The target is the Mce-associated membrane protein from Actinoplanes, or possibly one domain of it: MRLSALLAVAVATLGGCAGTSAPPRPSLSSPAPAAAPAPVVENTGTAWPAIVGSLISYGQWLLGDPTPALADVITEPGCAGHDALTDELRSLVSTDAMVRTSPATVTSVSGSAVSRDRAVVEATVSRAAEPVVVKGHSSLSPSAKTIWLEDRAELPATVLTMTLVRSNDRWRFCEIVDKAGDPDGEAITRAL

Our starting design is a 63-residue minibinder: MISKEDLKKVAKYFVPRLRKKGIKESAVRKFEIEVYRLYKNGGLSEVDFTKEVRELFKEFLKS

The site has a helical side, with target residues Asp87, Glu88, Ser91 and Thr95, followed by a loop carrying Asp96. Its other side is made of strands, with Val132, Val134 and the stretch from Ile147 to Glu150. The binder meets this surface with its first and third helices. Everything we say about structure and binding comes from computation, not measurement. Each step modifies the running best and is compared with it.

We begin with binder Phe14 to Tyr and Arg17 to Gln. The pair is predicted to be very damaging. Phe14 lies against target Leu149, and Arg17 hydrogen-bonds to target Ser91 and Thr95. The variant cannot be placed reliably, so we can only suspect the added hydroxyl beside a leucine, or glutamine's shorter reach.

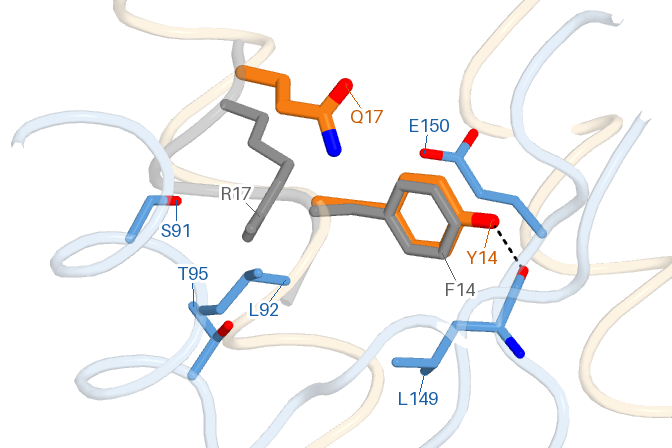
Phe14 to Tyr and Arg17 to Gln near target Ser91, Thr95 and Leu149, with old side chains gray, new ones orange and target residues blue. Only one of the repeated predictions is pictured each time, with dashes for its possible hydrogen bonds; the text counts only contacts that most of the models share.

On the third helix, we try Glu46 to Leu and Arg54 to His. Predicted affinity falls sharply. Glu46 rests on target Lys145 and Ile147, while Arg54 hydrogen-bonds to the backbone of Trp148 and lies along Leu149 and Glu150. No trustworthy pose emerges. Histidine may be too short to replace arginine, though either change could be responsible.

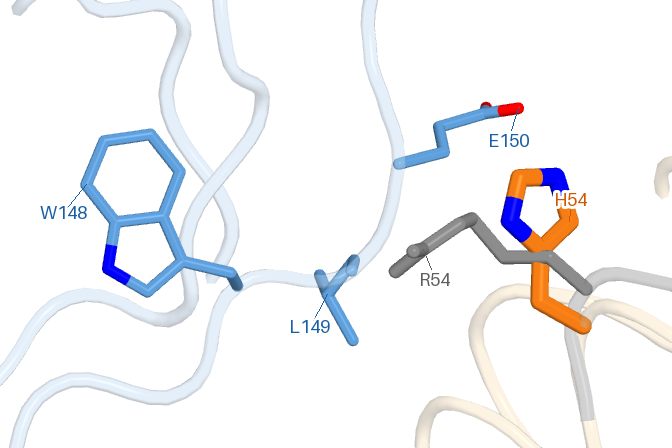
Arg54 to His, with target Trp148, Leu149 and Glu150.

Next come Asp6 to Leu and Lys20 to His, both on the first helix. The modelled interaction gets much weaker. Asp6 touches target Ile147, and Lys20 forms a salt bridge with target Asp87. The new arrangement is uncertain, but a mostly neutral histidine would probably give up that charge pairing.

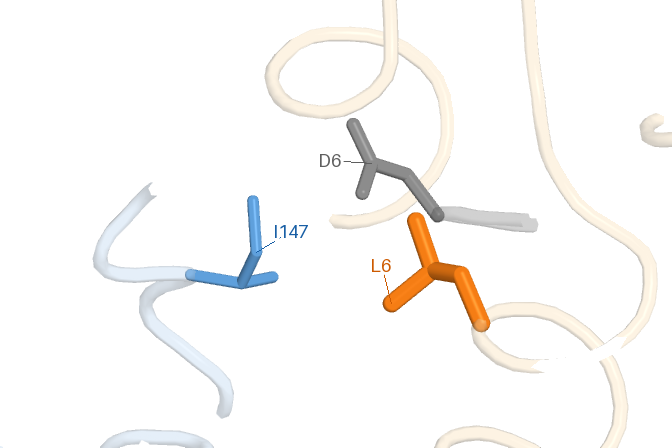
Asp6 to Leu, beside target Ile147.

Now take Lys12 to Leu with Pro16 to Leu. This step is computed to be favorable. Leu12 keeps the contact with target Thr95 but gives up the salt bridge to Asp96, which binder Lys9 takes over as the pose shifts. Residue 16 moves from target Thr95 to Ser91, binder Val10 reaches Leu149, and Arg17 loses its hydrogen bonds to Ser91 and Thr95. Replacing a proline may steady the helix, although we cannot separate the changes. Both leucines enter the running best.

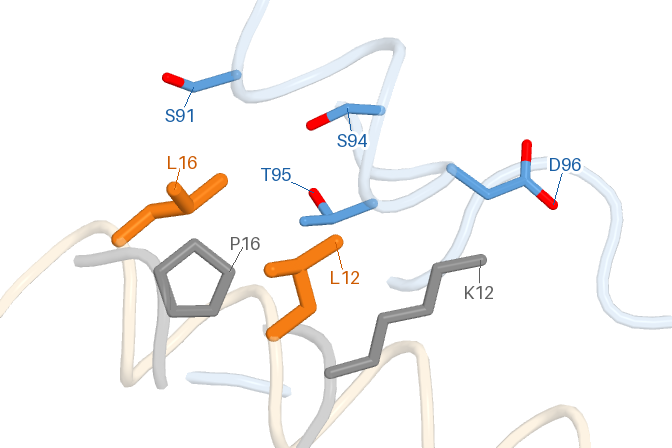
Lys12 to Leu and Pro16 to Leu, with target Ser91, Ser94, Thr95 and Asp96.

We then make Leu12 to Pro and Lys58 to Ser. These are predicted to be tolerated, with little difference either way. Pro12 only grazes target Thr95, and residue 58 has no lasting target contact in either form. Binder Asp6 gains a salt bridge to target Lys145, which may offset the lost packing. We keep the running best.

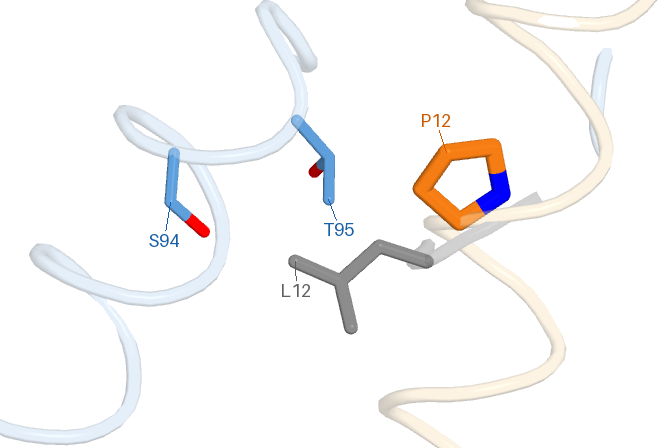
Leu12 to Pro, near target Ser94 and Thr95.

With Tyr13 to Ile and Lys21 to Asn, predicted affinity drops steeply. Tyr13 spans the site, touching target Thr95, Val132 and Leu149 and hydrogen-bonding to Glu150, whereas Lys21 makes no regular contact. The variant has no dependable pose. The likelier cause is isoleucine, which has neither the ring nor the hydroxyl.

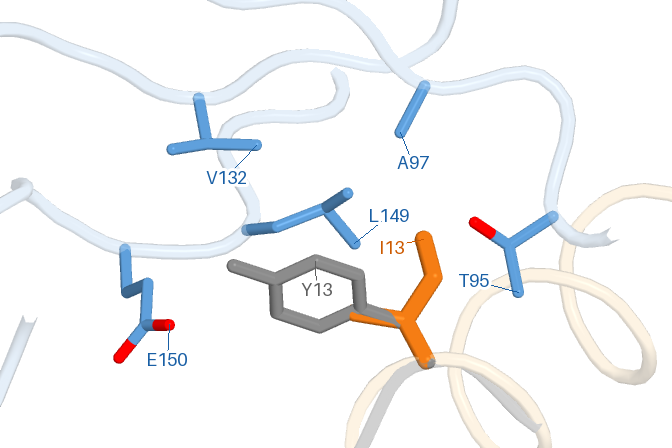
Tyr13 to Ile, overlaid on the earlier design's pose, with target Thr95, Val132, Leu149 and Glu150.

Consider Asp6 to Asn together with Ile33 to Arg. The combination is predicted to be advantageous. Asn6 touches target Ile147 as aspartate did, and residue 33, on the second helix, stays off the interface. Binder Thr50 gains contact with Ile147, while Phe14 loses contact with Glu150. Both changes make the binder more positive, which might suit this acidic site, but the contacts give no clear explanation. We carry both forward.

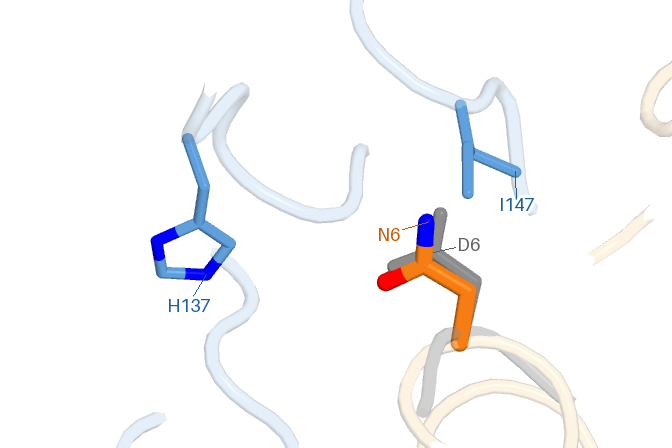
Asp6 to Asn, with target His137 and Ile147.

Our next pair is Lys9 to Tyr and Tyr13 to Phe. It is computed to be strongly unfavorable. Both rings keep the packing of the residues they replace. Missing are the salt bridge from residue 9 to target Asp96 and the hydrogen bond from residue 13 to target Glu150, and binder Arg54 also slips off Glu150. Packing alone appears insufficient, though we cannot say which loss matters more.

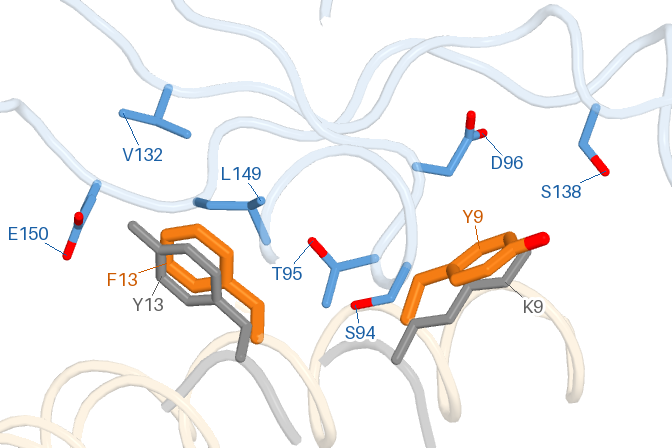
Lys9 to Tyr and Tyr13 to Phe, with target residues including Thr95, Asp96, Leu149 and Glu150.

Then we try Val35 to Ala on the second helix and Gly42 to Pro in a loop. The modelled interaction gets weaker. Neither position holds on to the target before or after, so contacts do not explain it. A smaller side chain or a stiffer loop might disturb the binder's own fold.

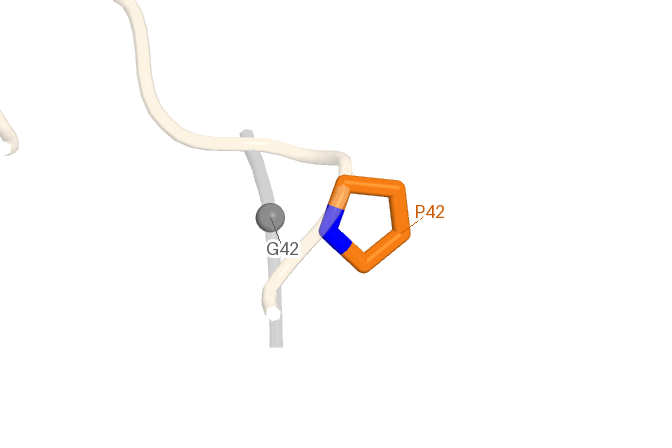
Gly42 to Pro, with no target residue close enough to draw.

For Ile23 to Val, in a loop, and Lys58 to Arg, on the third helix, predicted affinity is essentially unchanged. Both changes preserve the side chain's character, and neither position engages the target consistently. The running best stands.

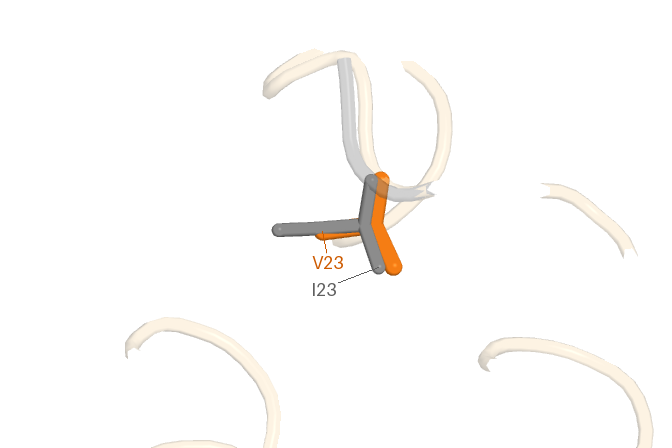
Ile23 to Val, with no target residue within drawing range.

Back on the first helix, Lys9 to Glu and Leu12 to Tyr are predicted to be highly damaging. Glu9 still touches target Val134, but it puts a negative charge near Asp96, where lysine made a salt bridge. Tyr12 only brushes target Thr95. Since proline also loosened that contact with little predicted cost, charge repulsion is the more plausible cause.

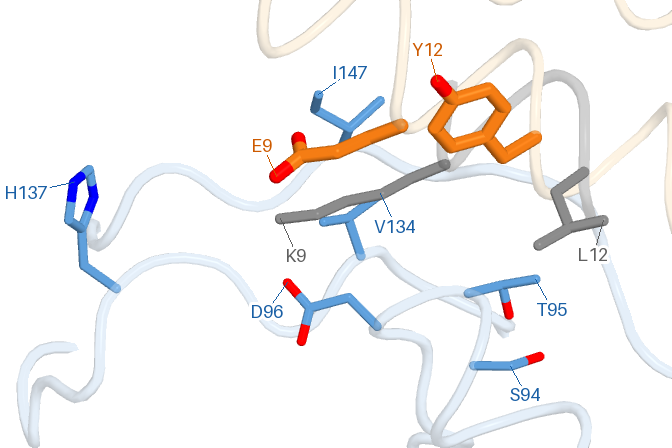
Lys9 to Glu and Leu12 to Tyr, with target Thr95, Asp96 and Val134.

Now we change Lys20 to Arg and Phe57 to Tyr. The modelled interaction stays about as strong. In the running best, Lys20 pairs with target Glu88. Arginine keeps that salt bridge and adds a hydrogen bond to Ser91, while either ring at 57 scarcely reaches target Glu150. Keeping the positive charge seems sufficient, and we adopt neither change.

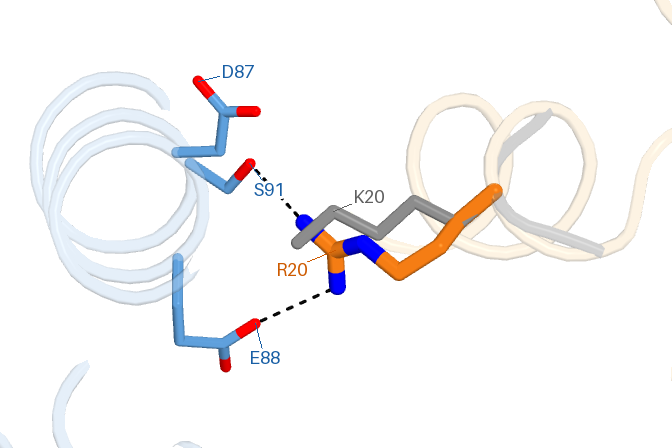
Lys20 to Arg, with target Asp87, Glu88 and Ser91.

Leu12 to Glu with Phe14 to Ala brings a large fall in predicted affinity. Glu12 only skims target Ser94 and Thr95, and Ala14 loses the phenylalanine's contact with Leu149. Binder Arg54 also loses its hydrogen bond to the Leu149 backbone. The missing ring probably leaves that leucine poorly covered, and added negative charge may contribute.

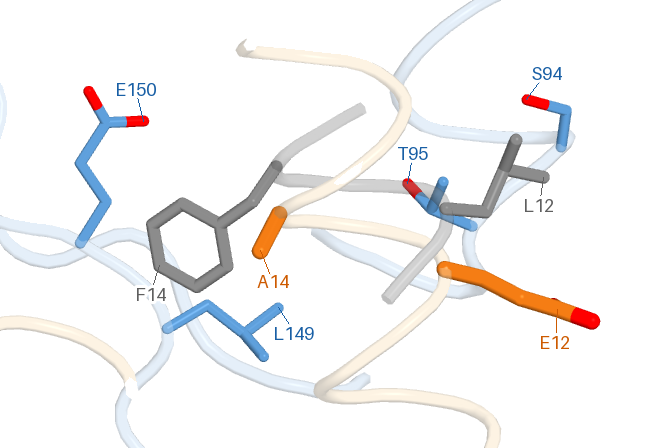
Leu12 to Glu and Phe14 to Ala, with target Ser94, Thr95, Leu149 and Glu150.

We turn to Lys9 to Asn and Tyr13 to Lys. The result is computed to be very unfavorable, and the model finds no convincing placement. Asparagine cannot form a salt bridge with target Asp96. Lysine at 13 could in principle pair with target Glu150, but it lacks the ring that covers Val132 and Leu149.

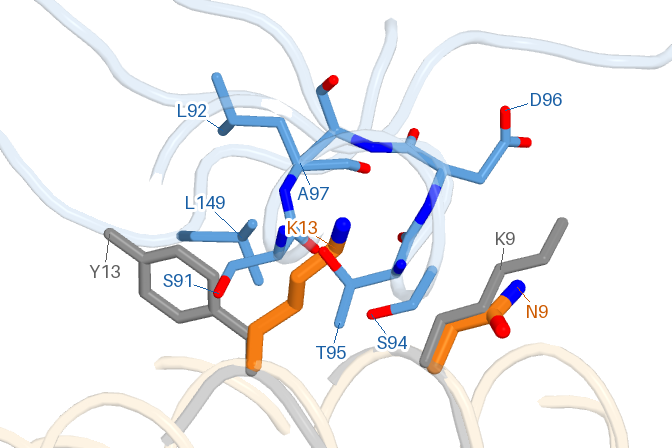
Lys9 to Asn and Tyr13 to Lys, overlaid on the earlier design's pose, with target Thr95, Asp96 and Leu149.

Next, Phe14 to Tyr is combined with Glu46 to Asp. The modelled interaction weakens greatly. Tyr14 hydrogen-bonds to the backbone of target Leu149, where phenylalanine packed against that residue. Asp46 still touches target Ile147, but binder Lys9 loses Val134. The new hydrogen bond may be a poor trade for nonpolar packing, although the shorter acid could also matter.

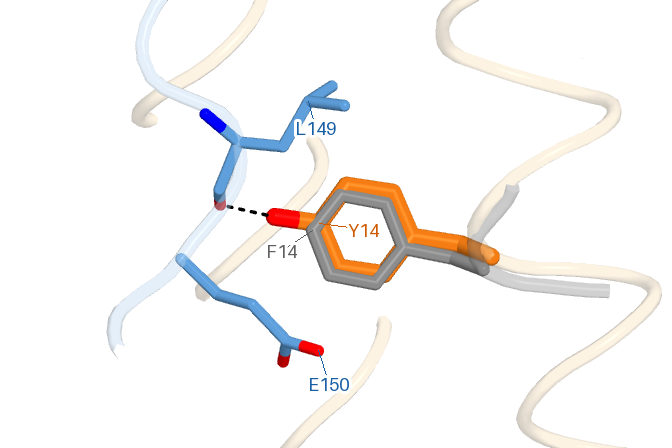
Phe14 to Tyr, with target Leu149 and Glu150.

With Val10 to Glu and Glu46 to Lys, predicted affinity falls a long way. The new side chains still touch target Leu149 and Ile147, respectively, but each sets a charge against a hydrophobic residue, and at position 10 that is new. The pose shifts, parting binder Asn6 from Ile147, Lys9 from Val134 and Arg54 from the Leu149 backbone. Burying the glutamate may be costly, though the charge reversal at 46 could share the blame.

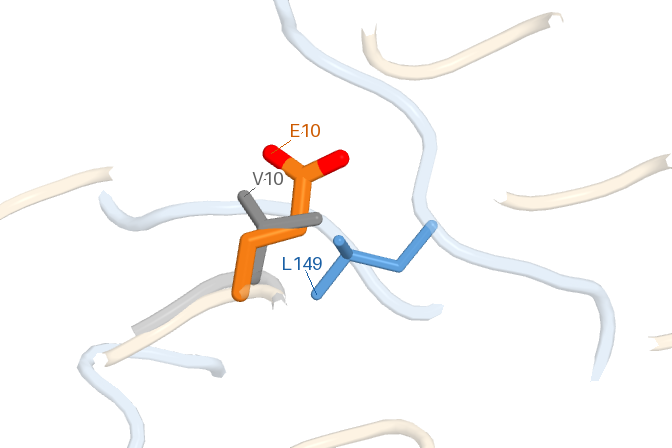
Val10 to Glu beside target Leu149, with the old binder overlaid on the new pose.

The best design overall carries Asp6 to Asn, Lys12 to Leu, Pro16 to Leu and Ile33 to Arg: MISKENLKKVALYFVLRLRKKGIKESAVRKFEREVYRLYKNGGLSEVDFTKEVRELFKEFLKS

Its predicted binding is far stronger than that of the starting design, and its interface is modelled with confidence.

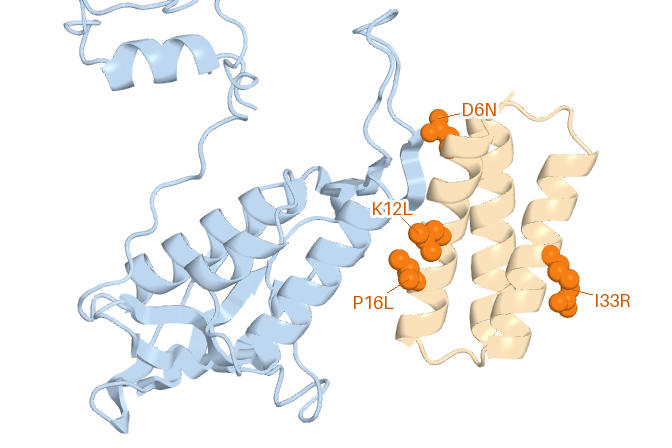
The final complex, with the target pale blue, the binder pale orange and side chains that differ from the start as orange spheres.

So what does this target want? Because the changes came in pairs, our reading of each position is an inference. The predictions favor a nonpolar patch over target Leu149, formed by binder Val10 and Phe14, beside a Tyr13 that offers both a ring for packing and a hydroxyl for Glu150. Around it, they favor positive side chains facing the target's acids: Lys9 at Asp96, Arg17 at Glu150, and lysine or arginine at 20 for Glu88.

Along the target strand, the favored design keeps Arg54 hydrogen-bonded to the backbone of Trp148 and Leu149, with Asn6, Glu46 and Thr50 against Ile147. Against the target helix it uses leucines at 12 and 16, though 12 seems less demanding. The predictions argue against an acid facing Asp96, a charge at 10, a smaller or more polar residue at 14, and replacing Tyr13 or Glu46. They also advise care with Val35 and Gly42, which lie away from the target but may support the fold.